Substitutions in a nanobody designed against FliL

The target is a flagellar basal body-associated FliL family protein from Piscirickettsia.

Target sequence: MKKVELKESLGYLEFDPPFTLRFLDASGRYQLLRLDFALAFQPKADYPKLLSKMPEMRHEVLSAIHNFTSNELATTSGRQKLKGELLAKMRKITKPVLKGQGQIKFVLITFMVMQ

Starting nanobody, numbered sequentially rather than by an antibody scheme: QVQLVESGGGLVQAGGSLRLSCAASGSISNILLMGWYRQAPGKQRELVAAIDMYDTTSYADSVKGRFTISRDNAKNTVYLQMNSLKPGDTAVYYCNLLIPRGRRRYEYWGQGTQVTVSS

All structures, and all judgments of whether a change helps, harms or preserves binding, are computed rather than measured.

What happens when the binder receives Thr56→Asn and Ser58→Ala in CDR2 and Tyr108→Glu in CDR3? Thr56 lies against target Arg79, Gln80 and Lys83, hydrogen bonding to the lysine; Ser58 touches target Phe106; Tyr108 has no lasting contact. The variant is predicted to bind better and becomes the reference, the design on which further trials build. In a shifted pose, Asn56 hydrogen bonds to target Gln80 and meets Phe106, Ala58 rests on target Lys105 and Phe106, and Glu108 stays unengaged. The CDR2 pair may fit better around that aromatic ring, though no substitution is tested alone here.

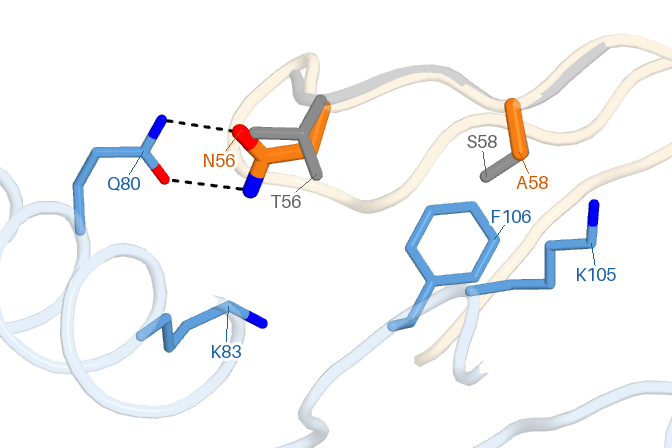
Thr56→Asn and Ser58→Ala near target Gln80, Lys83, Lys105 and Phe106, with the old binder overlaid on the new pose, old side chains gray, new ones orange and target residues blue. These views use one predicted model apiece and draw its polar contacts as dashes; a bond that most other predictions lack is treated as absent in the text.

How do Leu32→Phe in CDR1 and Ile51→Val and Asn56→Asp in CDR2 fare? Leu32 touches target Thr110, Ile51 grazes target Phe106, and Asn56 bonds to target Gln80. This trial comes out behind in the prediction, so the reference stands. The pose moves, Phe32 reaches target Leu108 as well as Thr110, Val51 has no steady partner, and Asp56 forms salt bridges with target Arg79 and Lys83. New charge pairs may not repay the cost of shedding water and rearranging the interface.

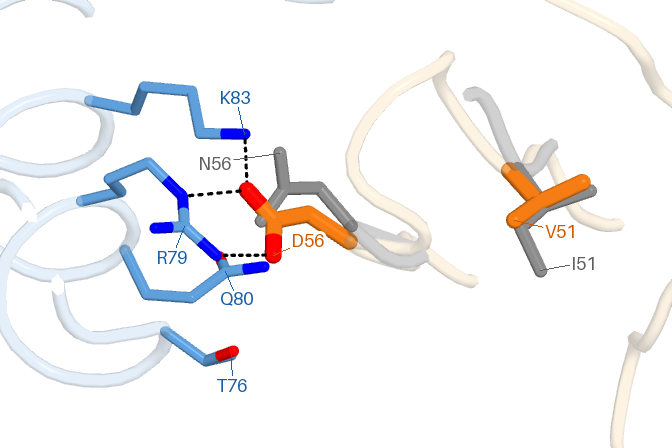
Asn56→Asp and Ile51→Val with target Arg79, Gln80 and Lys83, the old binder overlaid on the new pose.

What if Asn56→Asp comes instead with Ala58→Gln and, in CDR3, Arg103→Tyr? Asn56 and Ala58 both touch target Phe106, while Arg103 pairs with target Glu14 and Asp16, close to the like-charged Arg34. The result is a far poorer predicted binder and is dropped. No reliable pose emerges, so crowding at position 58 and lost salt bridges are only possible explanations.

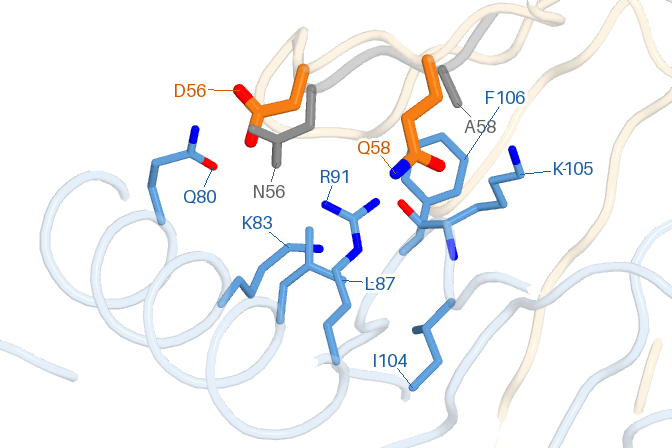
Asn56→Asp and Ala58→Gln, overlaid on the reference pose, near target Gln80, Lys83, Lys105 and Phe106.

What follows from Tyr54→Arg in CDR2 with Leu98→Ala and Glu107→Tyr in CDR3? Tyr54 lies along the target helix at Thr76, Arg79, Gln80 and Lys83, hydrogen bonding to Arg79. Leu98 rests on target Tyr12, and Glu107 brushes target Ser9 and Tyr12. The set is predicted to destabilize the complex greatly and is discarded. The binder cannot be placed with confidence; plausibly, arginine is repelled by the helix's positive charges and alanine is too small to cover the target tyrosine.

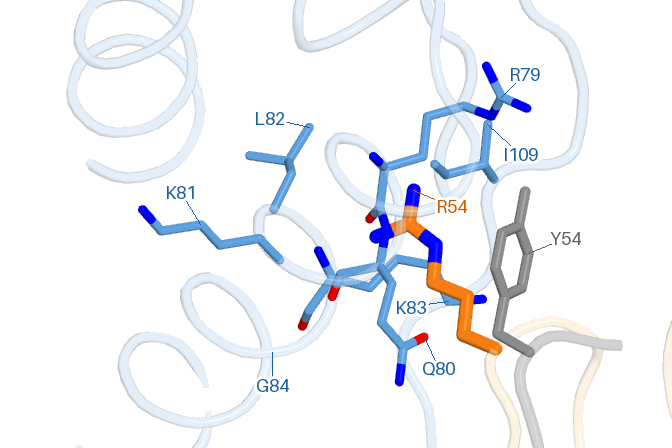
Tyr54→Arg, overlaid on the reference pose, near target Arg79, Gln80 and Lys83.

What does Pro100→Arg do at a CDR3 position with no steady target contact? It is predicted to boost binding greatly, and this design becomes the reference. Arg100 forms a salt bridge with target Asp36, hydrogen bonds to the backbone of target Thr110, and lies against Thr110 and Phe111. The long, positive side chain appears to anchor the loop to the target's strands, outweighing both the nearby target Arg34 and the loss of binder Arg103's salt bridges.

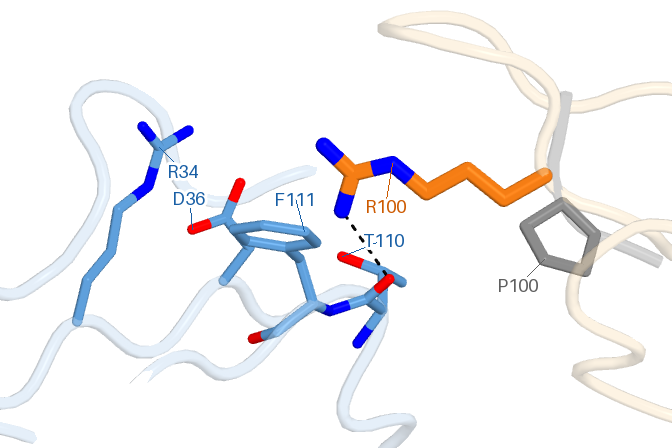
Pro100→Arg with target Arg34, Asp36, Thr110 and Phe111.

How does the design respond to Arg105→Leu in CDR3, where the arginine forms a salt bridge with target Glu14? It comes out ahead in the prediction, and Leu105 joins the reference. The leucine still touches target Glu14 and also reaches Thr110, while binder Glu107 settles against target Tyr12. Nonpolar packing may be worth more here than a charge pair that competes with water.

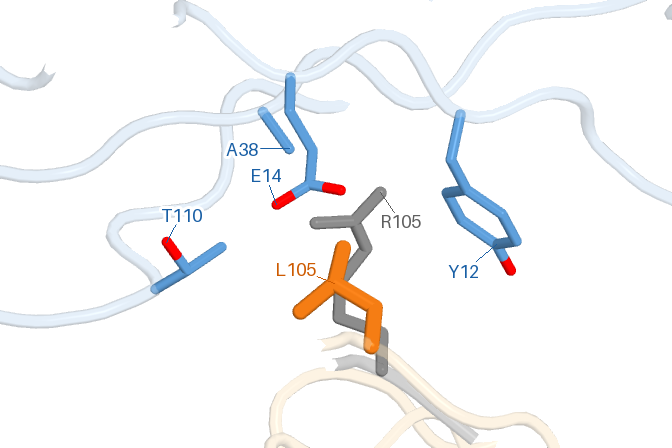
Arg105→Leu with target Tyr12, Glu14, Ala38 and Thr110.

What is the effect of Arg103→Asp, given that this CDR3 arginine sits near target Arg34? Predicted binding is about the same, and the reference keeps its arginine. Asp103 only skims target Glu14 and Arg34, suggesting that the position is now too loosely engaged for its charge to matter much.

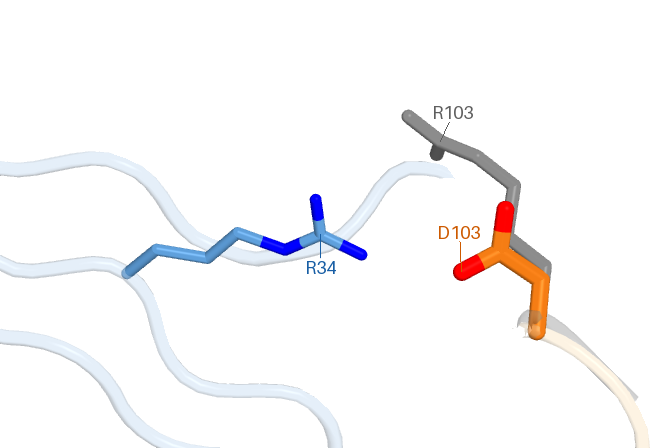
Arg103→Asp beside target Arg34.

What comes of combining Asp52→Tyr and Tyr54→Gly in CDR2 with Leu105→Tyr? Asp52 pairs with target Lys83 and touches Phe106, Tyr54 covers the target helix, and Leu105 meets target Glu14 and Thr110. The variant is predicted to bind far worse and is set aside. It has no trustworthy pose, but losing both a charge pair and the ring at position 54 could loosen CDR2's hold.

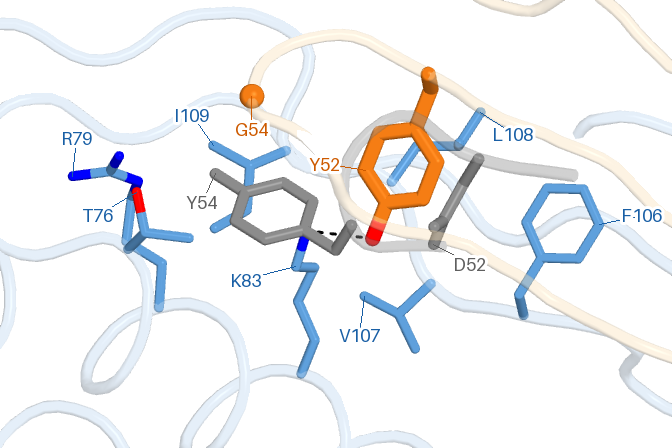
Asp52→Tyr and Tyr54→Gly with target Thr76, Arg79, Lys83 and Phe106.

How about Leu33→Met in CDR1 together with Tyr54→Trp and Leu98→Asp? Leu33 contacts target Tyr12 and Phe106, Tyr54 hydrogen bonds to target Arg79, and Leu98 also leans on target Tyr12. These substitutions are predicted to diminish binding sharply, and none is kept. The pose is too uncertain to read. Placing a charge against an aromatic surface is one possible cost, though all three changes could contribute.

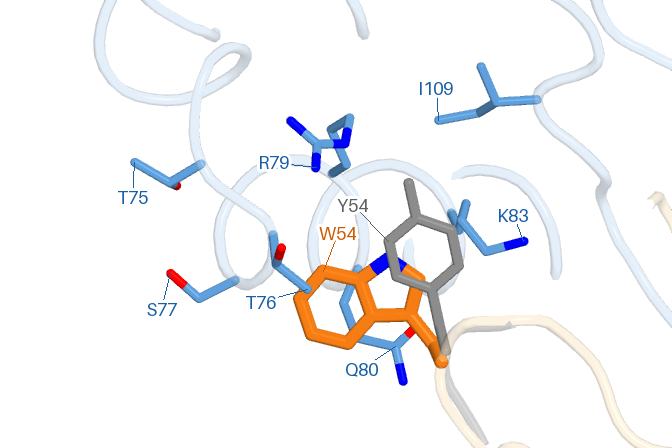
Tyr54→Trp, overlaid on the reference pose, near target Thr76, Arg79, Gln80 and Lys83.

Where do Asp52→Glu, Tyr54→Trp and Arg100→Asp lead? The original residues engage the target's Lys83, helix surface and Asp36, respectively. The trial falls far behind in the prediction, leaving the reference unchanged. Glu52 preserves the salt bridge, but Trp54 retains only target Thr76, and Asp100 scarcely reaches target Thr110. The likely costs are reduced helix contact and an acid replacing the partner of target Asp36, although their shares cannot be separated.

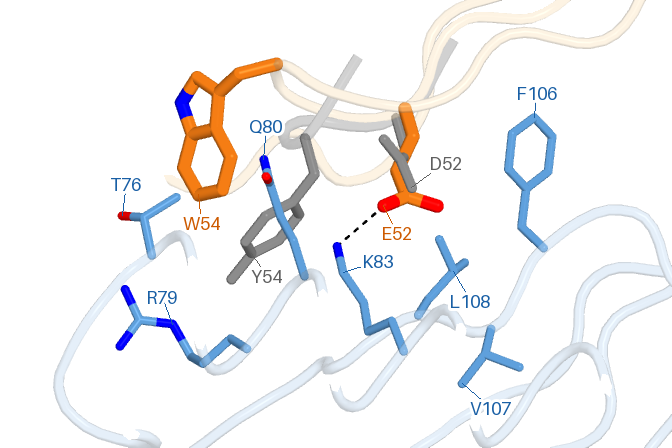
Tyr54→Trp and Asp52→Glu with target Thr76, Arg79, Lys83 and Phe106.

What does Asp52→Ser do alone, replacing the acid that meets target Lys83 and Phe106? It is predicted to destabilize the complex severely, so Asp52 stays. Serine still touches target Phe106, but the salt bridge disappears. Binder Tyr54 also loses its hold on target Arg79, and binder Asn56 its hydrogen bond to target Gln80. The charge pair therefore seems to position the rest of CDR2.

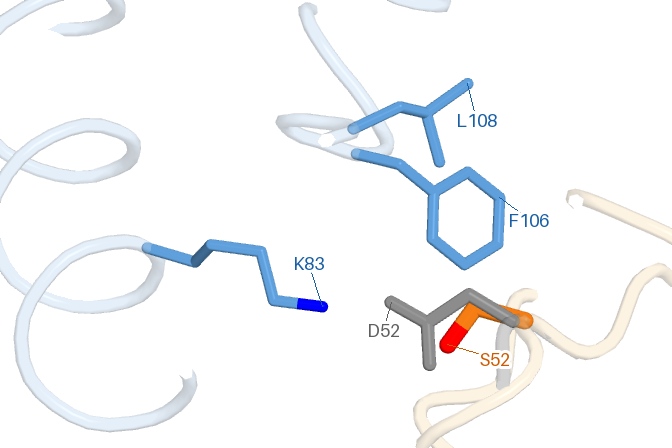
Asp52→Ser with target Lys83, Phe106 and Leu108.

How does Leu32→Ile affect the CDR1 contact with target Thr110? The two designs are roughly level in the prediction, and Leu32 is retained. Isoleucine keeps that contact and adds target Leu108. These equally sized nonpolar side chains probably do much the same job, and an added contact need not bring a gain.

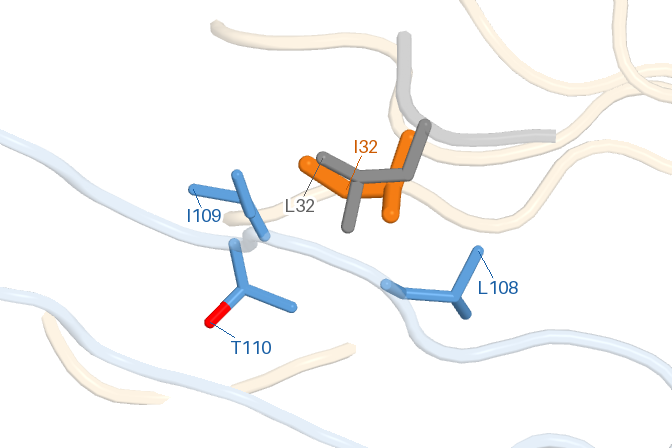
Leu32→Ile with target Leu108, Ile109 and Thr110.

What results from Leu32→Glu, Leu33→Glu and Leu98→Ala? Between them, these leucines cover target Thr110, Phe106 and Tyr12. The combination makes a much poorer predicted binder and is not carried forward. There is no dependable pose to inspect, but two acids and a shortened side chain would be expected to match this largely nonpolar patch badly.

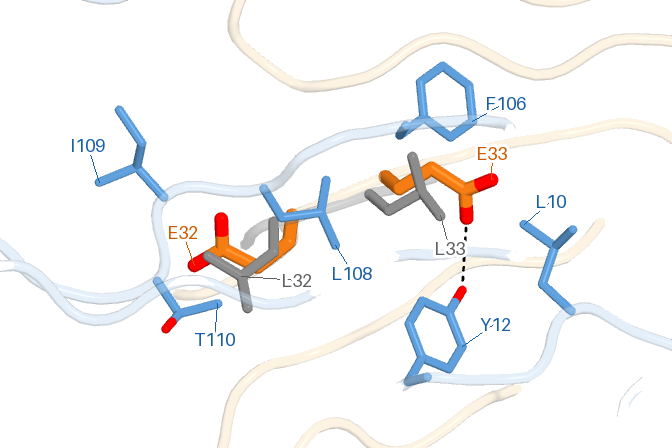
Leu33→Glu and Leu32→Glu with target Tyr12, Phe106, Leu108 and Thr110.

What happens with Arg103→Glu, which replaces the positive charge near target Arg34 with an acid longer than aspartate? Predicted binding is essentially unchanged, and the reference stands. Glu103 forms a salt bridge with target Arg34 but also approaches the negative target Asp36. Attraction and repulsion may cancel or, as the aspartate trial suggests, this position may simply contribute little.

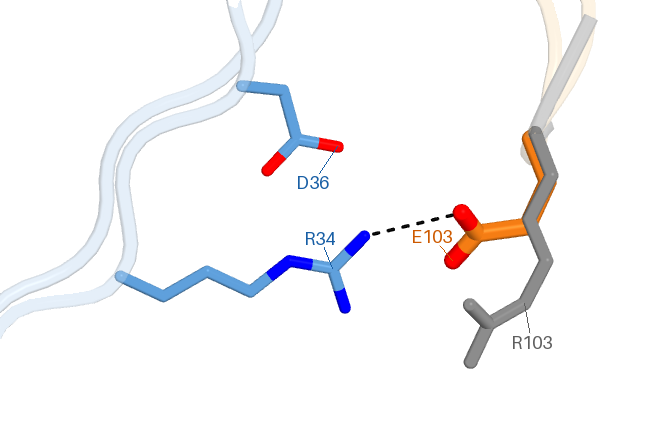
Arg103→Glu with target Arg34 and Asp36.

How does Leu98→Asn fare alone, where the CDR3 leucine rests on target Tyr12? The variant is predicted to bind much worse, and leucine remains. Asn98 still touches target Tyr12 and even hydrogen bonds to it, so the contacts alone do not explain the drop. Probably the new bond cannot make up for burying a polar amide in place of a hydrophobic side chain.

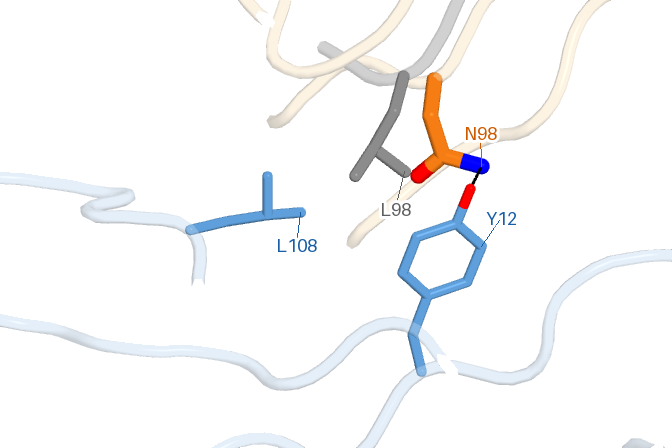
Leu98→Asn with target Tyr12 and Leu108.

What does Asn56→Thr do by returning this CDR2 position to its starting residue? Asn56 hydrogen bonds to target Gln80 and touches Phe106. The reversal is predicted to diminish binding and is not adopted. Threonine keeps the aromatic contact but loses the hydrogen bond, suggesting that asparagine's longer reach and amide group suit this site.

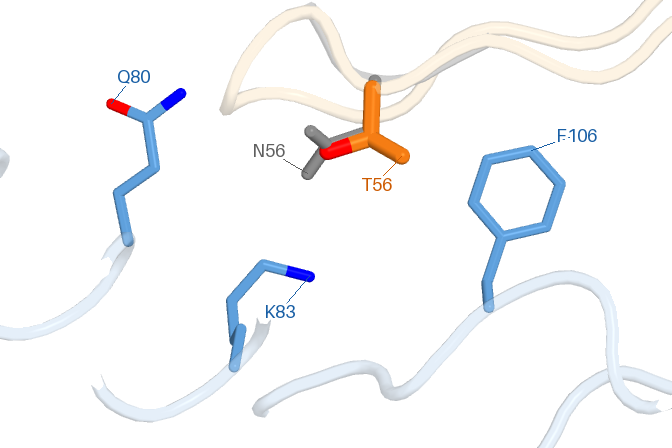
Asn56→Thr with target Gln80, Lys83 and Phe106.

The best design overall carries Thr56→Asn, Ser58→Ala, Pro100→Arg, Arg105→Leu and Tyr108→Glu. It is predicted to bind far better than the starting nanobody, with a confidently modelled interface.

Final sequence: QVQLVESGGGLVQAGGSLRLSCAASGSISNILLMGWYRQAPGKQRELVAAIDMYDNTAYADSVKGRFTISRDNAKNTVYLQMNSLKPGDTAVYYCNLLIRRGRRLYEEWGQGTQVTVSS

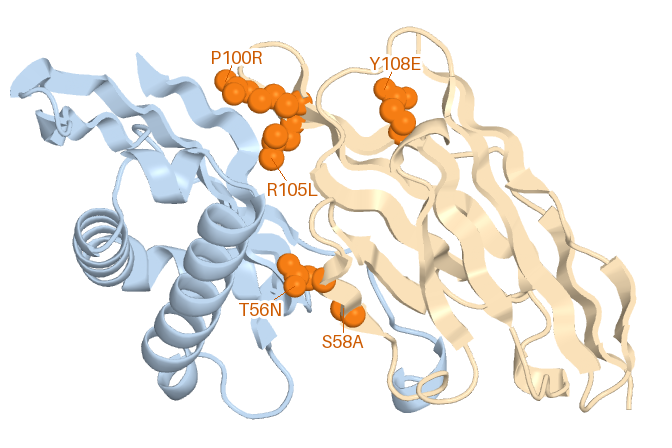
The whole final complex, with the target pale blue, the binder pale orange and side chains that differ from the start as orange spheres.

The predictions favor a binder that holds both the target's helix and its neighbouring strands. At the helix, they favor an acid at binder position 52 facing target Lys83, and asparagine at 56 bonding to target Gln80. Binder Tyr54 also appears important, although it is only ever replaced alongside other residues. On the strands, they favor arginine at binder position 100 reaching target Asp36 and the Thr110 backbone, leucine at 98 against target Tyr12, and leucine at 105 against target Glu14 and Thr110. Nonpolar side chains at binder positions 32 and 33 complete this surface, with leucine or isoleucine serving at 32.

The predictions argue against removing the charge at binder position 52 or making 98 polar and, less directly, against replacing Tyr54 or putting acids at 32, 33 or 100. With Arg100 present, binder position 103 accepts either charge, and a new salt bridge there brings no predicted advantage.